Engineer: The target is a NusG-like N-terminal domain-containing protein from Bacteroidales: MGMSFSTVEEKKQVRWFVMRAYKNEKMAEDRLKDKEYGLEYFIPKHYAVKTYHGMKSTRLVPVIPSLVFVHASHSQITEFKKRYNFLQFAMWKKSTGMEYITVPDDQMDSFIQIASLYEKDTAYYKPDEIDVRKGTRVCIHGGKLDGVKGVFMRVKGKRNRRVVVMLEGIMGISAEVHPDLIEVIS

The starting design is a 68-residue minibinder: MKKLTKEEIKEKLKELEKAIKEGNDKEFLKLRAELTERGGSSLDEEEFKKMMELVDKLEEEMIERSKQ

Structure prediction before any mutation:
């Protein structure tokens, strides 16, 4: 039942799906932005330095190539794919069978809030780079990260403890937060 | 990246169907990745659309069979 959907009601429930976009990421984003047929989406991006003929430029590029988060129902995405078929659901094997990969709304909201700052201090992580069990669960009150929920902990390569939002099995993000803004919630 | 020929695409689609019948989750995911990452350049837009529609249908079948 969790990440696999066999009923009409389950296929109509809006969720954040992990998707992969094929061919051209620019074209994929243009299609998702379509005024009539588009879907709510998020692509995590960070600044990267590109060099062309000895000139350096800084561009905002996807953190993970082809990765797109789509906020819609399975039914809505399936209908979108009939018109624009560049997306494919990411899936993983669980003990209960093959499942679509989804992210709970509250986790995704926190992730997007941090990622959308596009700040130099923001750092991204592979699923196995951070063990969030070592940290303290918190909610942030005030500032740019007001309402973010995550884990307050030390992260390799950073001096100060940071809030970490881990999308389990997918990726994580961290940012600095003033300790005065933190409420321990578990 | 090494491109797949149209004949290789046809063969991998048959292997994809076989993986579903055998319940081979790892082979299914491997074949799907190969088709989507390496198959598009050998197909025109309509052919690629048809391939992806077939892959999507097989994907749903794989999920349903994996629950058994």
């Amino acid at each position: 039942m969790g990440m696999s959907f066999s009923t009409v009601e389950e296929k109509k429930q809006v969720r954040w799906f992990v998707m992969r976009a094929y061919k051209n990421e620019k074209m994929a984003e243009d299609r998702l932005k379509d005024k009539e047929y588009g879907l709510e989406y998020f692509i995590p991006k960070h600044y990267a330095v590109k060099t062309y003929h000895g000139m350096k430029s800084t561009r905002l590029v996807p953190v993970i190539p082809s990765l797109v988060f789509v906020h819609a129902s399975h039914s809505q995405i399936t209908e979108f794919k009939k018109r624009y078929n560049f997306l494919q659901f990411a899936m993983w094997k669980k003990s209960t069978g093959m499942e679509y990969i989804t992210v709970p709304d509250d986790q995704m909201d926190s992730f997007i809030q941090i990622a959308s700052l596009y700040e130099k201090d923001t750092a991204y992580y592979k699923p196995d780079e951070i063990d969030v069990r070592k940290g303290t669960r918190v909610c942030i009150h005030g500032g740019k990260l007001d309402g973010v929920k995550g884990v307050f902990m030390r992260v390799k390569g950073k001096r100060n403890r940071r809030v970490v939002v881990m999308l389990e099995g997918i990726m994580g993000i961290s940012a600095e937060v003033h300790p005065d803004l933190i409420e321990v919630i578990s | 990246m090494k491109k797949l020929t149209k004949e290789e695409i046809k063969e991998k689609l048959k292997e994809l169907e076989k993986a579903i019948k055998e319940g081979n989750d790892k082979e299914f995911l491997k074949l799907r990745a190969e088709l989507t990452e390496r198959g598009g350049s050998s197909l025109d837009e309509e052919e690629f659309k048809k391939m992806m529609e077939l892959v999507d249908k097989l994907e749903e079948e794989m999920i349903e069979r994996s629950k058994q």

Where does it sit?

Analyst: Its second and third helices lie against target strand residues Q88, F89, M91, M98 and Y100 and loop residues Y22 and N85, with the target's K81 and K93 offering positive charges. All structures and binding effects here are computed estimates that experiments would have to confirm.

Engineer: Should M to S at position 52 go into the affinity-maturation round?

Analyst: Optional; predicted binding seems unaffected. In helix 3, the methionine rests against the target's Y22 and Q88, while serine only grazes its K81 and N85. Binder R32 and F48 pick up target M91 and N85 respectively, which may compensate. The starting design remains our baseline.

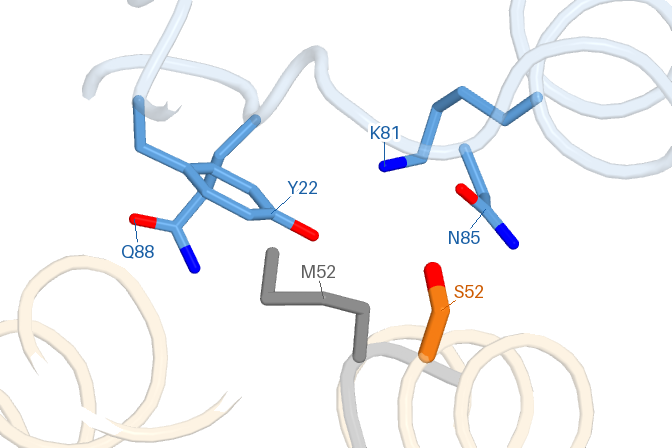
M to S at binder position 52, with the old side chain gray, the new one orange, and target Y22, K81, N85 and Q88 blue. The close-ups each come from a single predicted structure, whose polar contacts are dashed; the text goes by what most predictions agree on, which may be fewer bonds.

Engineer: Is R to Y at position 32 bad news for binding?

Analyst: Yes, predicted binding suffers badly. From helix 2, the arginine lies against target Q88 and hydrogen-bonds to the backbone of target F89. The tyrosine candidate cannot be placed reliably, so I can only infer that a rigid ring poorly replaces that long, flexible donor.

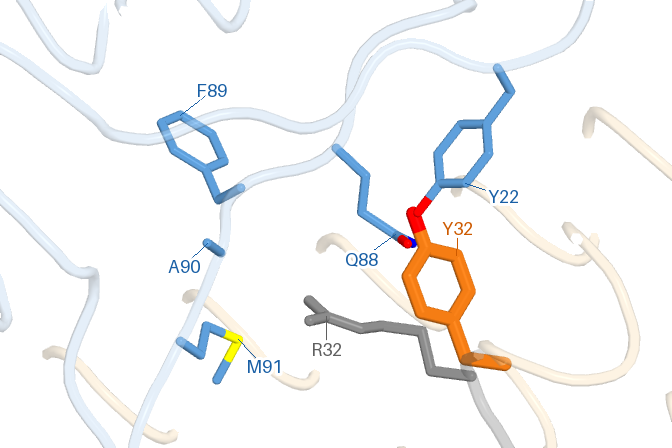
R to Y at position 32, overlaid on the earlier pose beside target Q88, F89 and M91.

Engineer: Is a candidate with A to D at position 33 and S to E at position 41 worse than the baseline?

Analyst: No, it's predicted to bind better, and both swaps carry forward. The alanine has no stable target partner, whereas D33 in helix 2 forms a salt bridge with target R20. Binder T36 also gains a hydrogen bond to target Q88. Loop position 41 makes no lasting contact either way. The bridge is a plausible cause, but neither swap is tested alone.

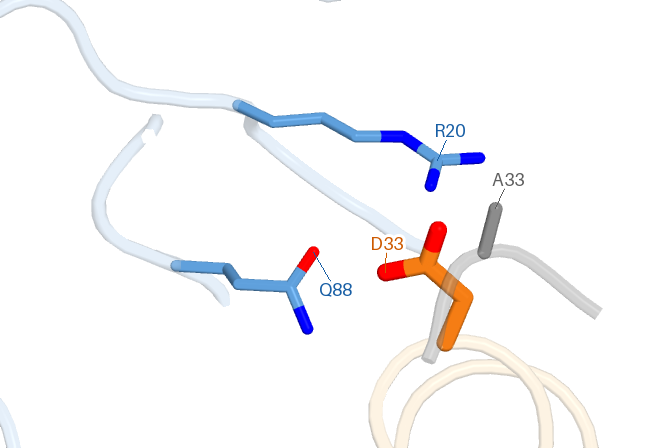
A to D at position 33, with target R20 and Q88.

Engineer: On this new baseline, does R to Y at position 32 enhance binding?

Analyst: No, it sharply reduces predicted binding. Arginine still holds target Q88 and the F89 backbone, and tyrosine again yields no trustworthy pose. R32 stays.

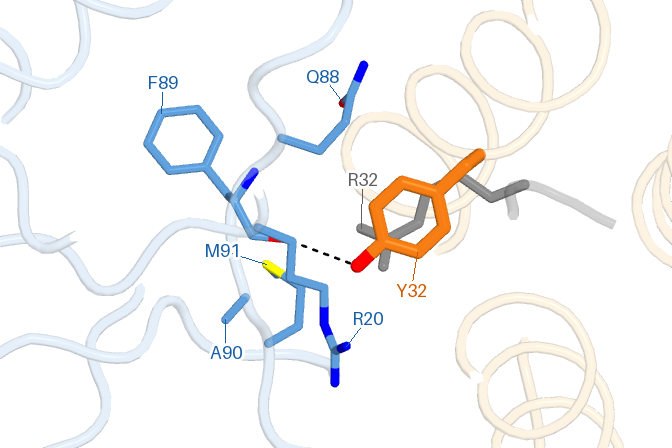
R to Y at position 32, with target R20, Q88, F89 and M91.

Engineer: Is complex formation favoured or disfavoured by E to D at position 45?

Analyst: Neither; it's modelled as about the same, so the baseline stands. This helix 3 glutamate has no consistent target contact, and aspartate just brushes target N85. Shortening a peripheral side chain while keeping its charge probably changes little.

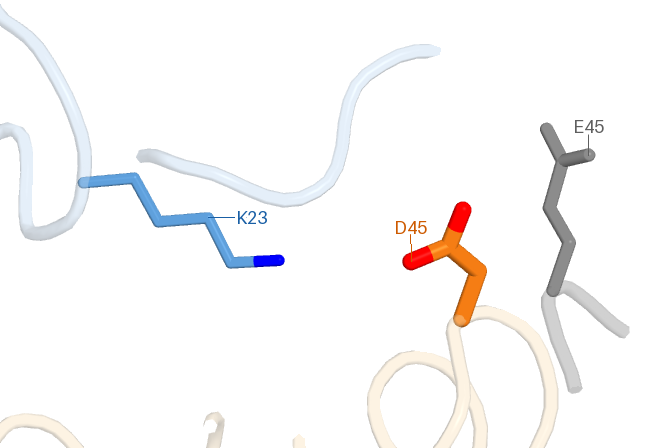
E to D at position 45, with target K23.

Engineer: Should G to N at position 40 go into the next round?

Analyst: Yes; it's predicted to boost binding greatly, and it joins the baseline. The loop glycine skims target K23, and asparagine skims both K23 and N85, which hardly explains the gain. Nearby, binder D33 and E37 settle against target Y22, with D33 adding a hydrogen bond, although binder L29 and I63 let go of target M98. The benefit may come indirectly, from how helix 2 sits.

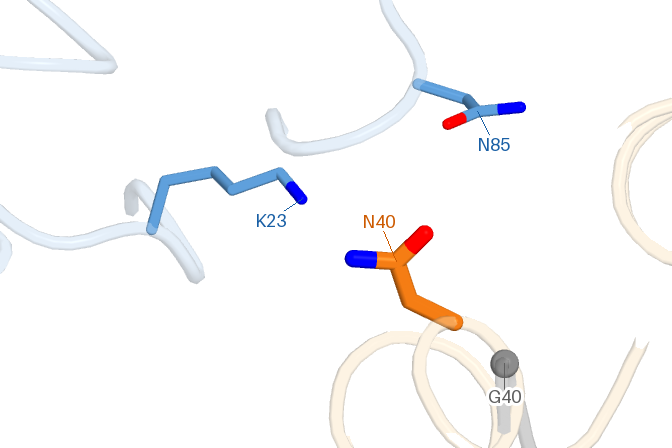
G to N at position 40, with target K23 and N85.

Engineer: Real talk, is D to E at position 25 bad news?

Analyst: Yes, computed binding suffers heavily. D25 in helix 2 makes a salt bridge with target K93 and touches target M98. Glutamate touches both but loses the bridge, suggesting that one extra carbon puts the charge out of position. D25 stays.

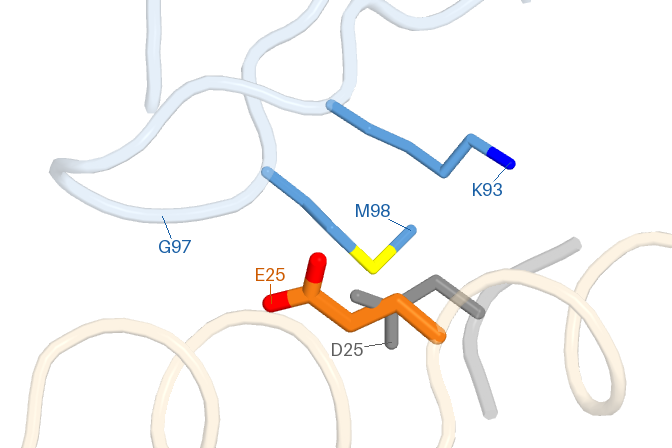
D to E at position 25, with target K93, G97 and M98.

Engineer: Is D to E at position 25 together with K to D at position 26 worse than the baseline?

Analyst: Yes, it's predicted to be worse, though less so than E25 alone. E25 still lacks its bridge, but D26, replacing a lysine with no regular target contact, now pairs with target K93. Giving that target lysine an acidic partner seems to repair part of the damage. Neither swap is kept.

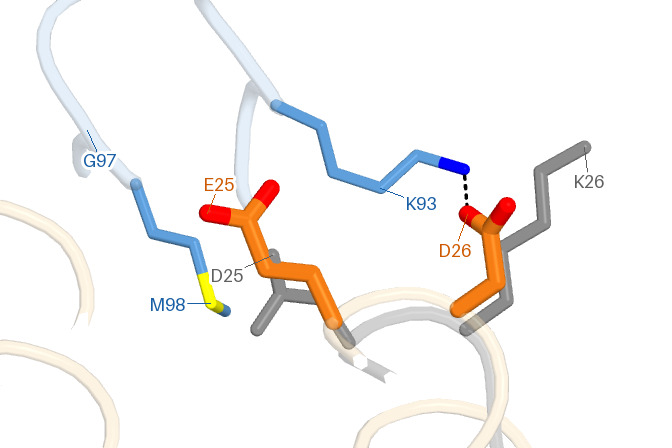
D to E at position 25 and K to D at position 26, with target K93 and M98.

Engineer: Does T to S at position 36 enhance binding?

Analyst: No, modelled binding falls steeply. In helix 2, threonine nestles against target Y22 and Q88 and hydrogen-bonds to Q88. Serine keeps the bond but loses the packing, and binder M62 comes away from target M91 and M98. Threonine's methyl group appears to matter for the fit.

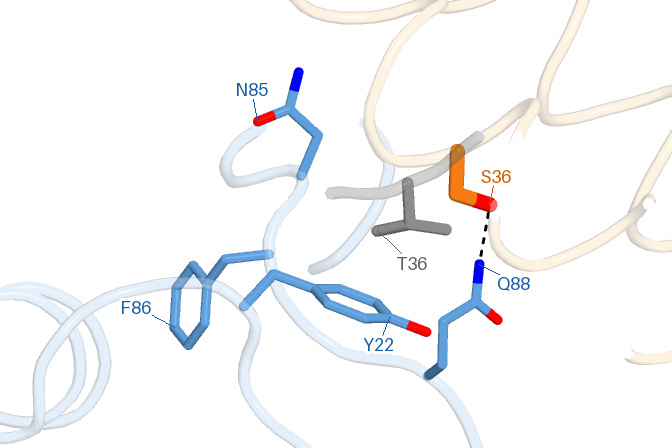
T to S at position 36, with target Y22, N85, F86 and Q88.

Engineer: Is the complex favoured or disfavoured by T to S at position 36 plus N to P at position 40?

Analyst: Strongly disfavoured, by prediction. Serine now hydrogen-bonds to target Y22 and Q88, and proline sits against target K23, which asparagine only grazes. However, binder D33 and E37 lose their hold on Y22. S36 alone is already very costly, so proline's own effect is unclear beyond offering no rescue.

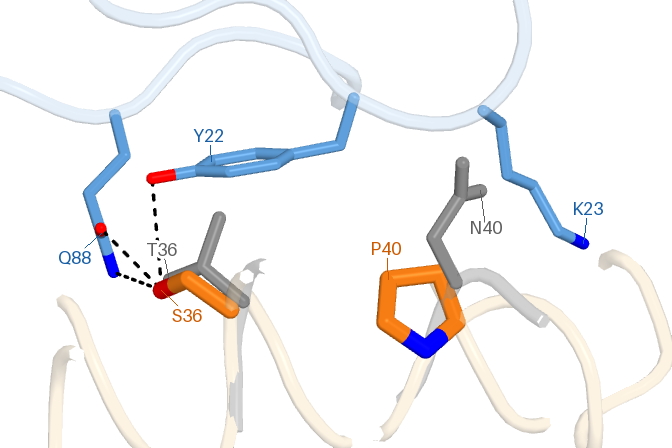
T to S at position 36 and N to P at position 40, with the old binder overlaid on the new pose near target Y22, K23 and Q88.

Engineer: Should E to K at position 59 go forward?

Analyst: No; it's expected to undermine binding severely. The helix 3 glutamate leans on target M91, and the lysine candidate has no dependable pose to compare. Repulsion from this lysine-rich target surface is possible, but the contacts don't establish it.

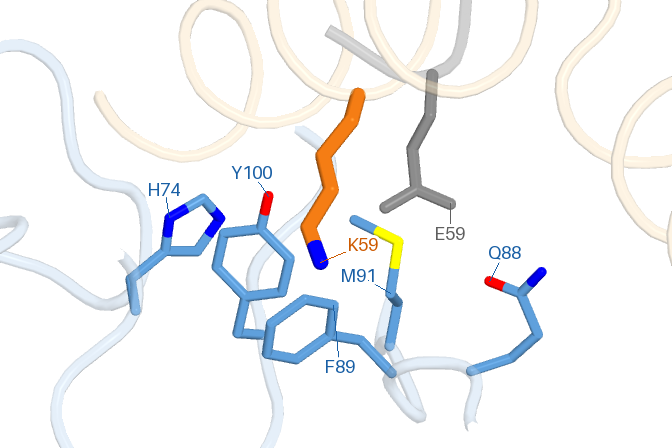
E to K at position 59, overlaid on the earlier pose beside target M91 and Y100.

Engineer: With N40 in place, is R to Y at position 32 bad news?

Analyst: Yes, predicted binding again suffers greatly. Tyrosine keeps the hydrogen bond to the target's F89 backbone, but rests on target M91 instead of Q88, and the binder sits differently. That bond alone apparently can't replace what arginine provides.

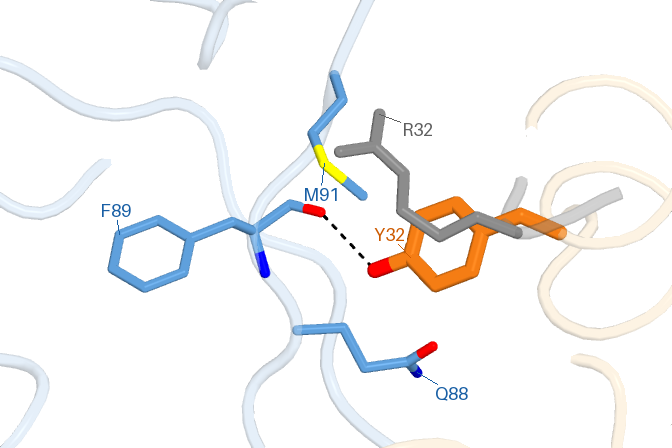
R to Y at position 32, with the old binder overlaid on the new pose near target Q88, F89 and M91.

Engineer: Is the candidate with L to N at position 29 worse than the baseline?

Analyst: Yes, far worse in the predictions. The helix 2 leucine presses against target M91, whereas asparagine scarcely reaches M91 or M98. Binder M62 loses both target methionines too. A polar amide is probably a poor match for this greasy patch.

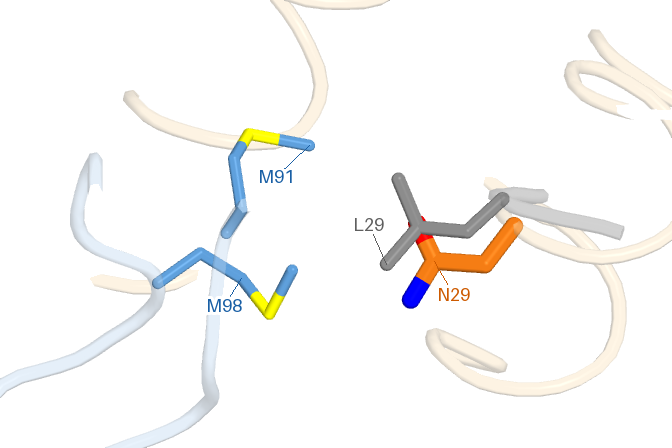
L to N at position 29, with target M91 and M98.

Engineer: Does F to T at position 48 enhance binding?

Analyst: No, it reduces expected binding. The helix 3 phenylalanine lies against target N85, while threonine makes only glancing contact with target Y22, K23 and N85. Binder D33 and E37 also lose Y22. The smaller side chain may leave this end underfilled, so F48 stays.

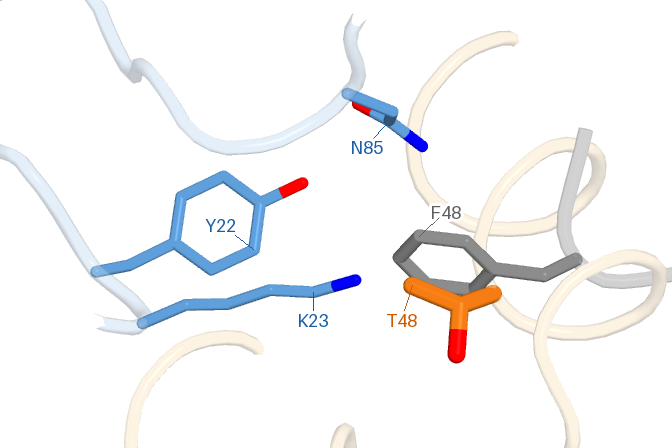
F to T at position 48, with target Y22, K23 and N85.

Engineer: Is complex formation favoured or disfavoured by E to H at position 37?

Analyst: Favoured, as modelled, and this becomes the baseline. The helix 2 glutamate touches only target Y22. Histidine keeps that contact, adds target F86 and L87, and forms backbone-mediated hydrogen bonds with target N85. Binder N40 now hydrogen-bonds to N85 too, and binder T36 shifts its packing from Y22 to N85. A ring that can both pack and hydrogen-bond seems to suit this partly polar, partly hydrophobic stretch.

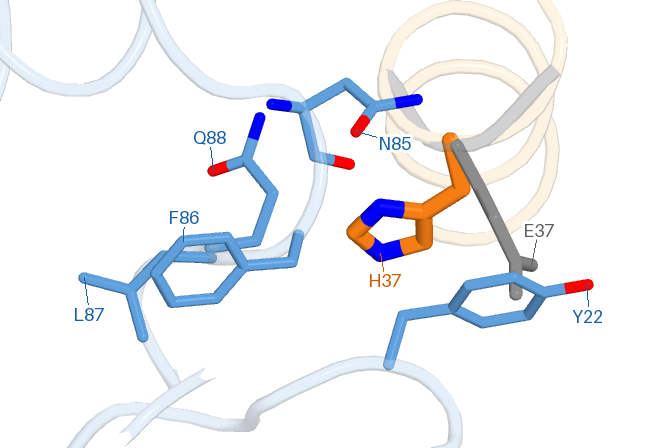
E to H at position 37, with the old binder overlaid on the new pose near target Y22, N85, F86 and L87.

Engineer: Should F to I at position 48 go into affinity maturation?

Analyst: No; it's predicted to weaken binding a great deal. Phenylalanine now spans target K82 and N85, but isoleucine reaches only N85. Binder T36 loses its packing there, and binder H37 loses its backbone's hydrogen bond to N85. Like threonine, this shorter, branched residue seems unable to stand in for the ring.

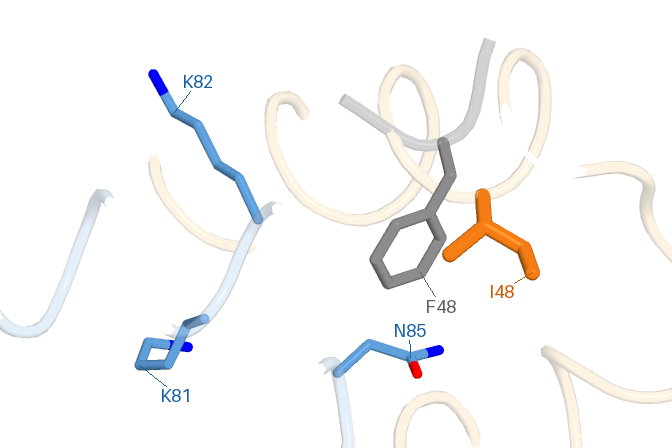
F to I at position 48, with target K81, K82 and N85.

Engineer: Is R to Y at position 32 with F to W at position 48 bad news?

Analyst: Yes, computed binding suffers severely, and the pose changes. Tyrosine retains arginine's contacts with target Q88 and F89. Tryptophan trades packing against target K82 and N85 for A21 and Y22, and hydrogen-bonds to the N85 backbone. Y32 fares badly by itself on earlier baselines, so tryptophan can't be judged separately. Neither is kept.

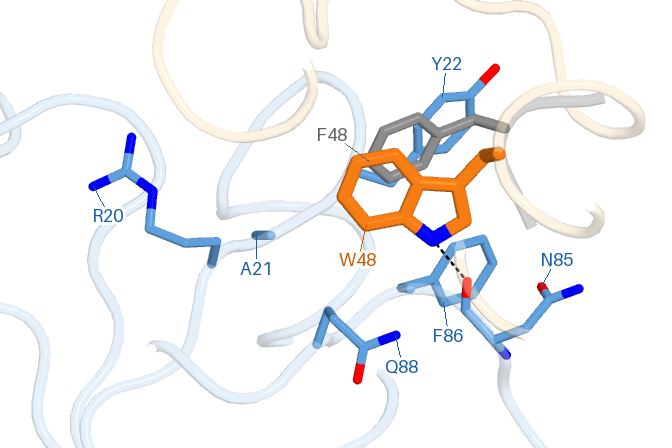
F to W at position 48, with the old binder overlaid on the new pose near target A21, Y22 and N85.

Engineer: Which design comes out best overall?

Analyst: The one carrying A to D at position 33, E to H at position 37, G to N at position 40 and S to E at position 41. It's predicted to bind far better than the start, with a confidently modelled interface: MKKLTKEEIKEKLKELEKAIKEGNDKEFLKLRDELTHRGNESLDEEEFKKMMELVDKLEEEMIERSKQ

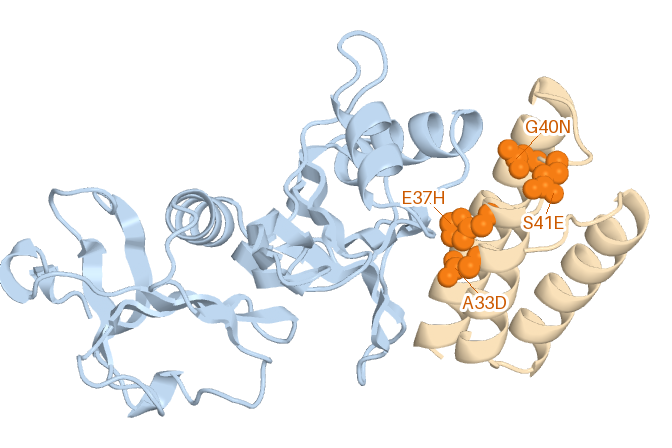
The final complex, with the target pale blue, the binder pale orange and side chains that differ from the start as orange spheres.

Engineer: So what does this target want from a binder?

Analyst: The predictions favour well-placed acids facing its basic residues: binder D25 with target K93, and, though never varied, binder E53, D56 and E60 with target K82, K81 and K11. They favour hydrophobic cover for the target's M91 and M98, supplied by binder L29 and the untested M62 and I63.

Along target Q88 and F89, they prefer a long, flexible arginine at binder position 32 and threonine's hydroxyl and methyl at 36. Around target N85, they favour a hydrogen-bonding histidine ring at 37, an asparagine amide at 40 and phenylalanine at 48. D33 and E41 are supported only as a pair, while positions 45 and 52 tolerate the swaps tried.

They argue against tyrosine at 32, lysine at 59, a polar amide at 29 and smaller branched residues at 48. Even lengthening D25 by one carbon or removing the methyl from T36 carries a large predicted cost.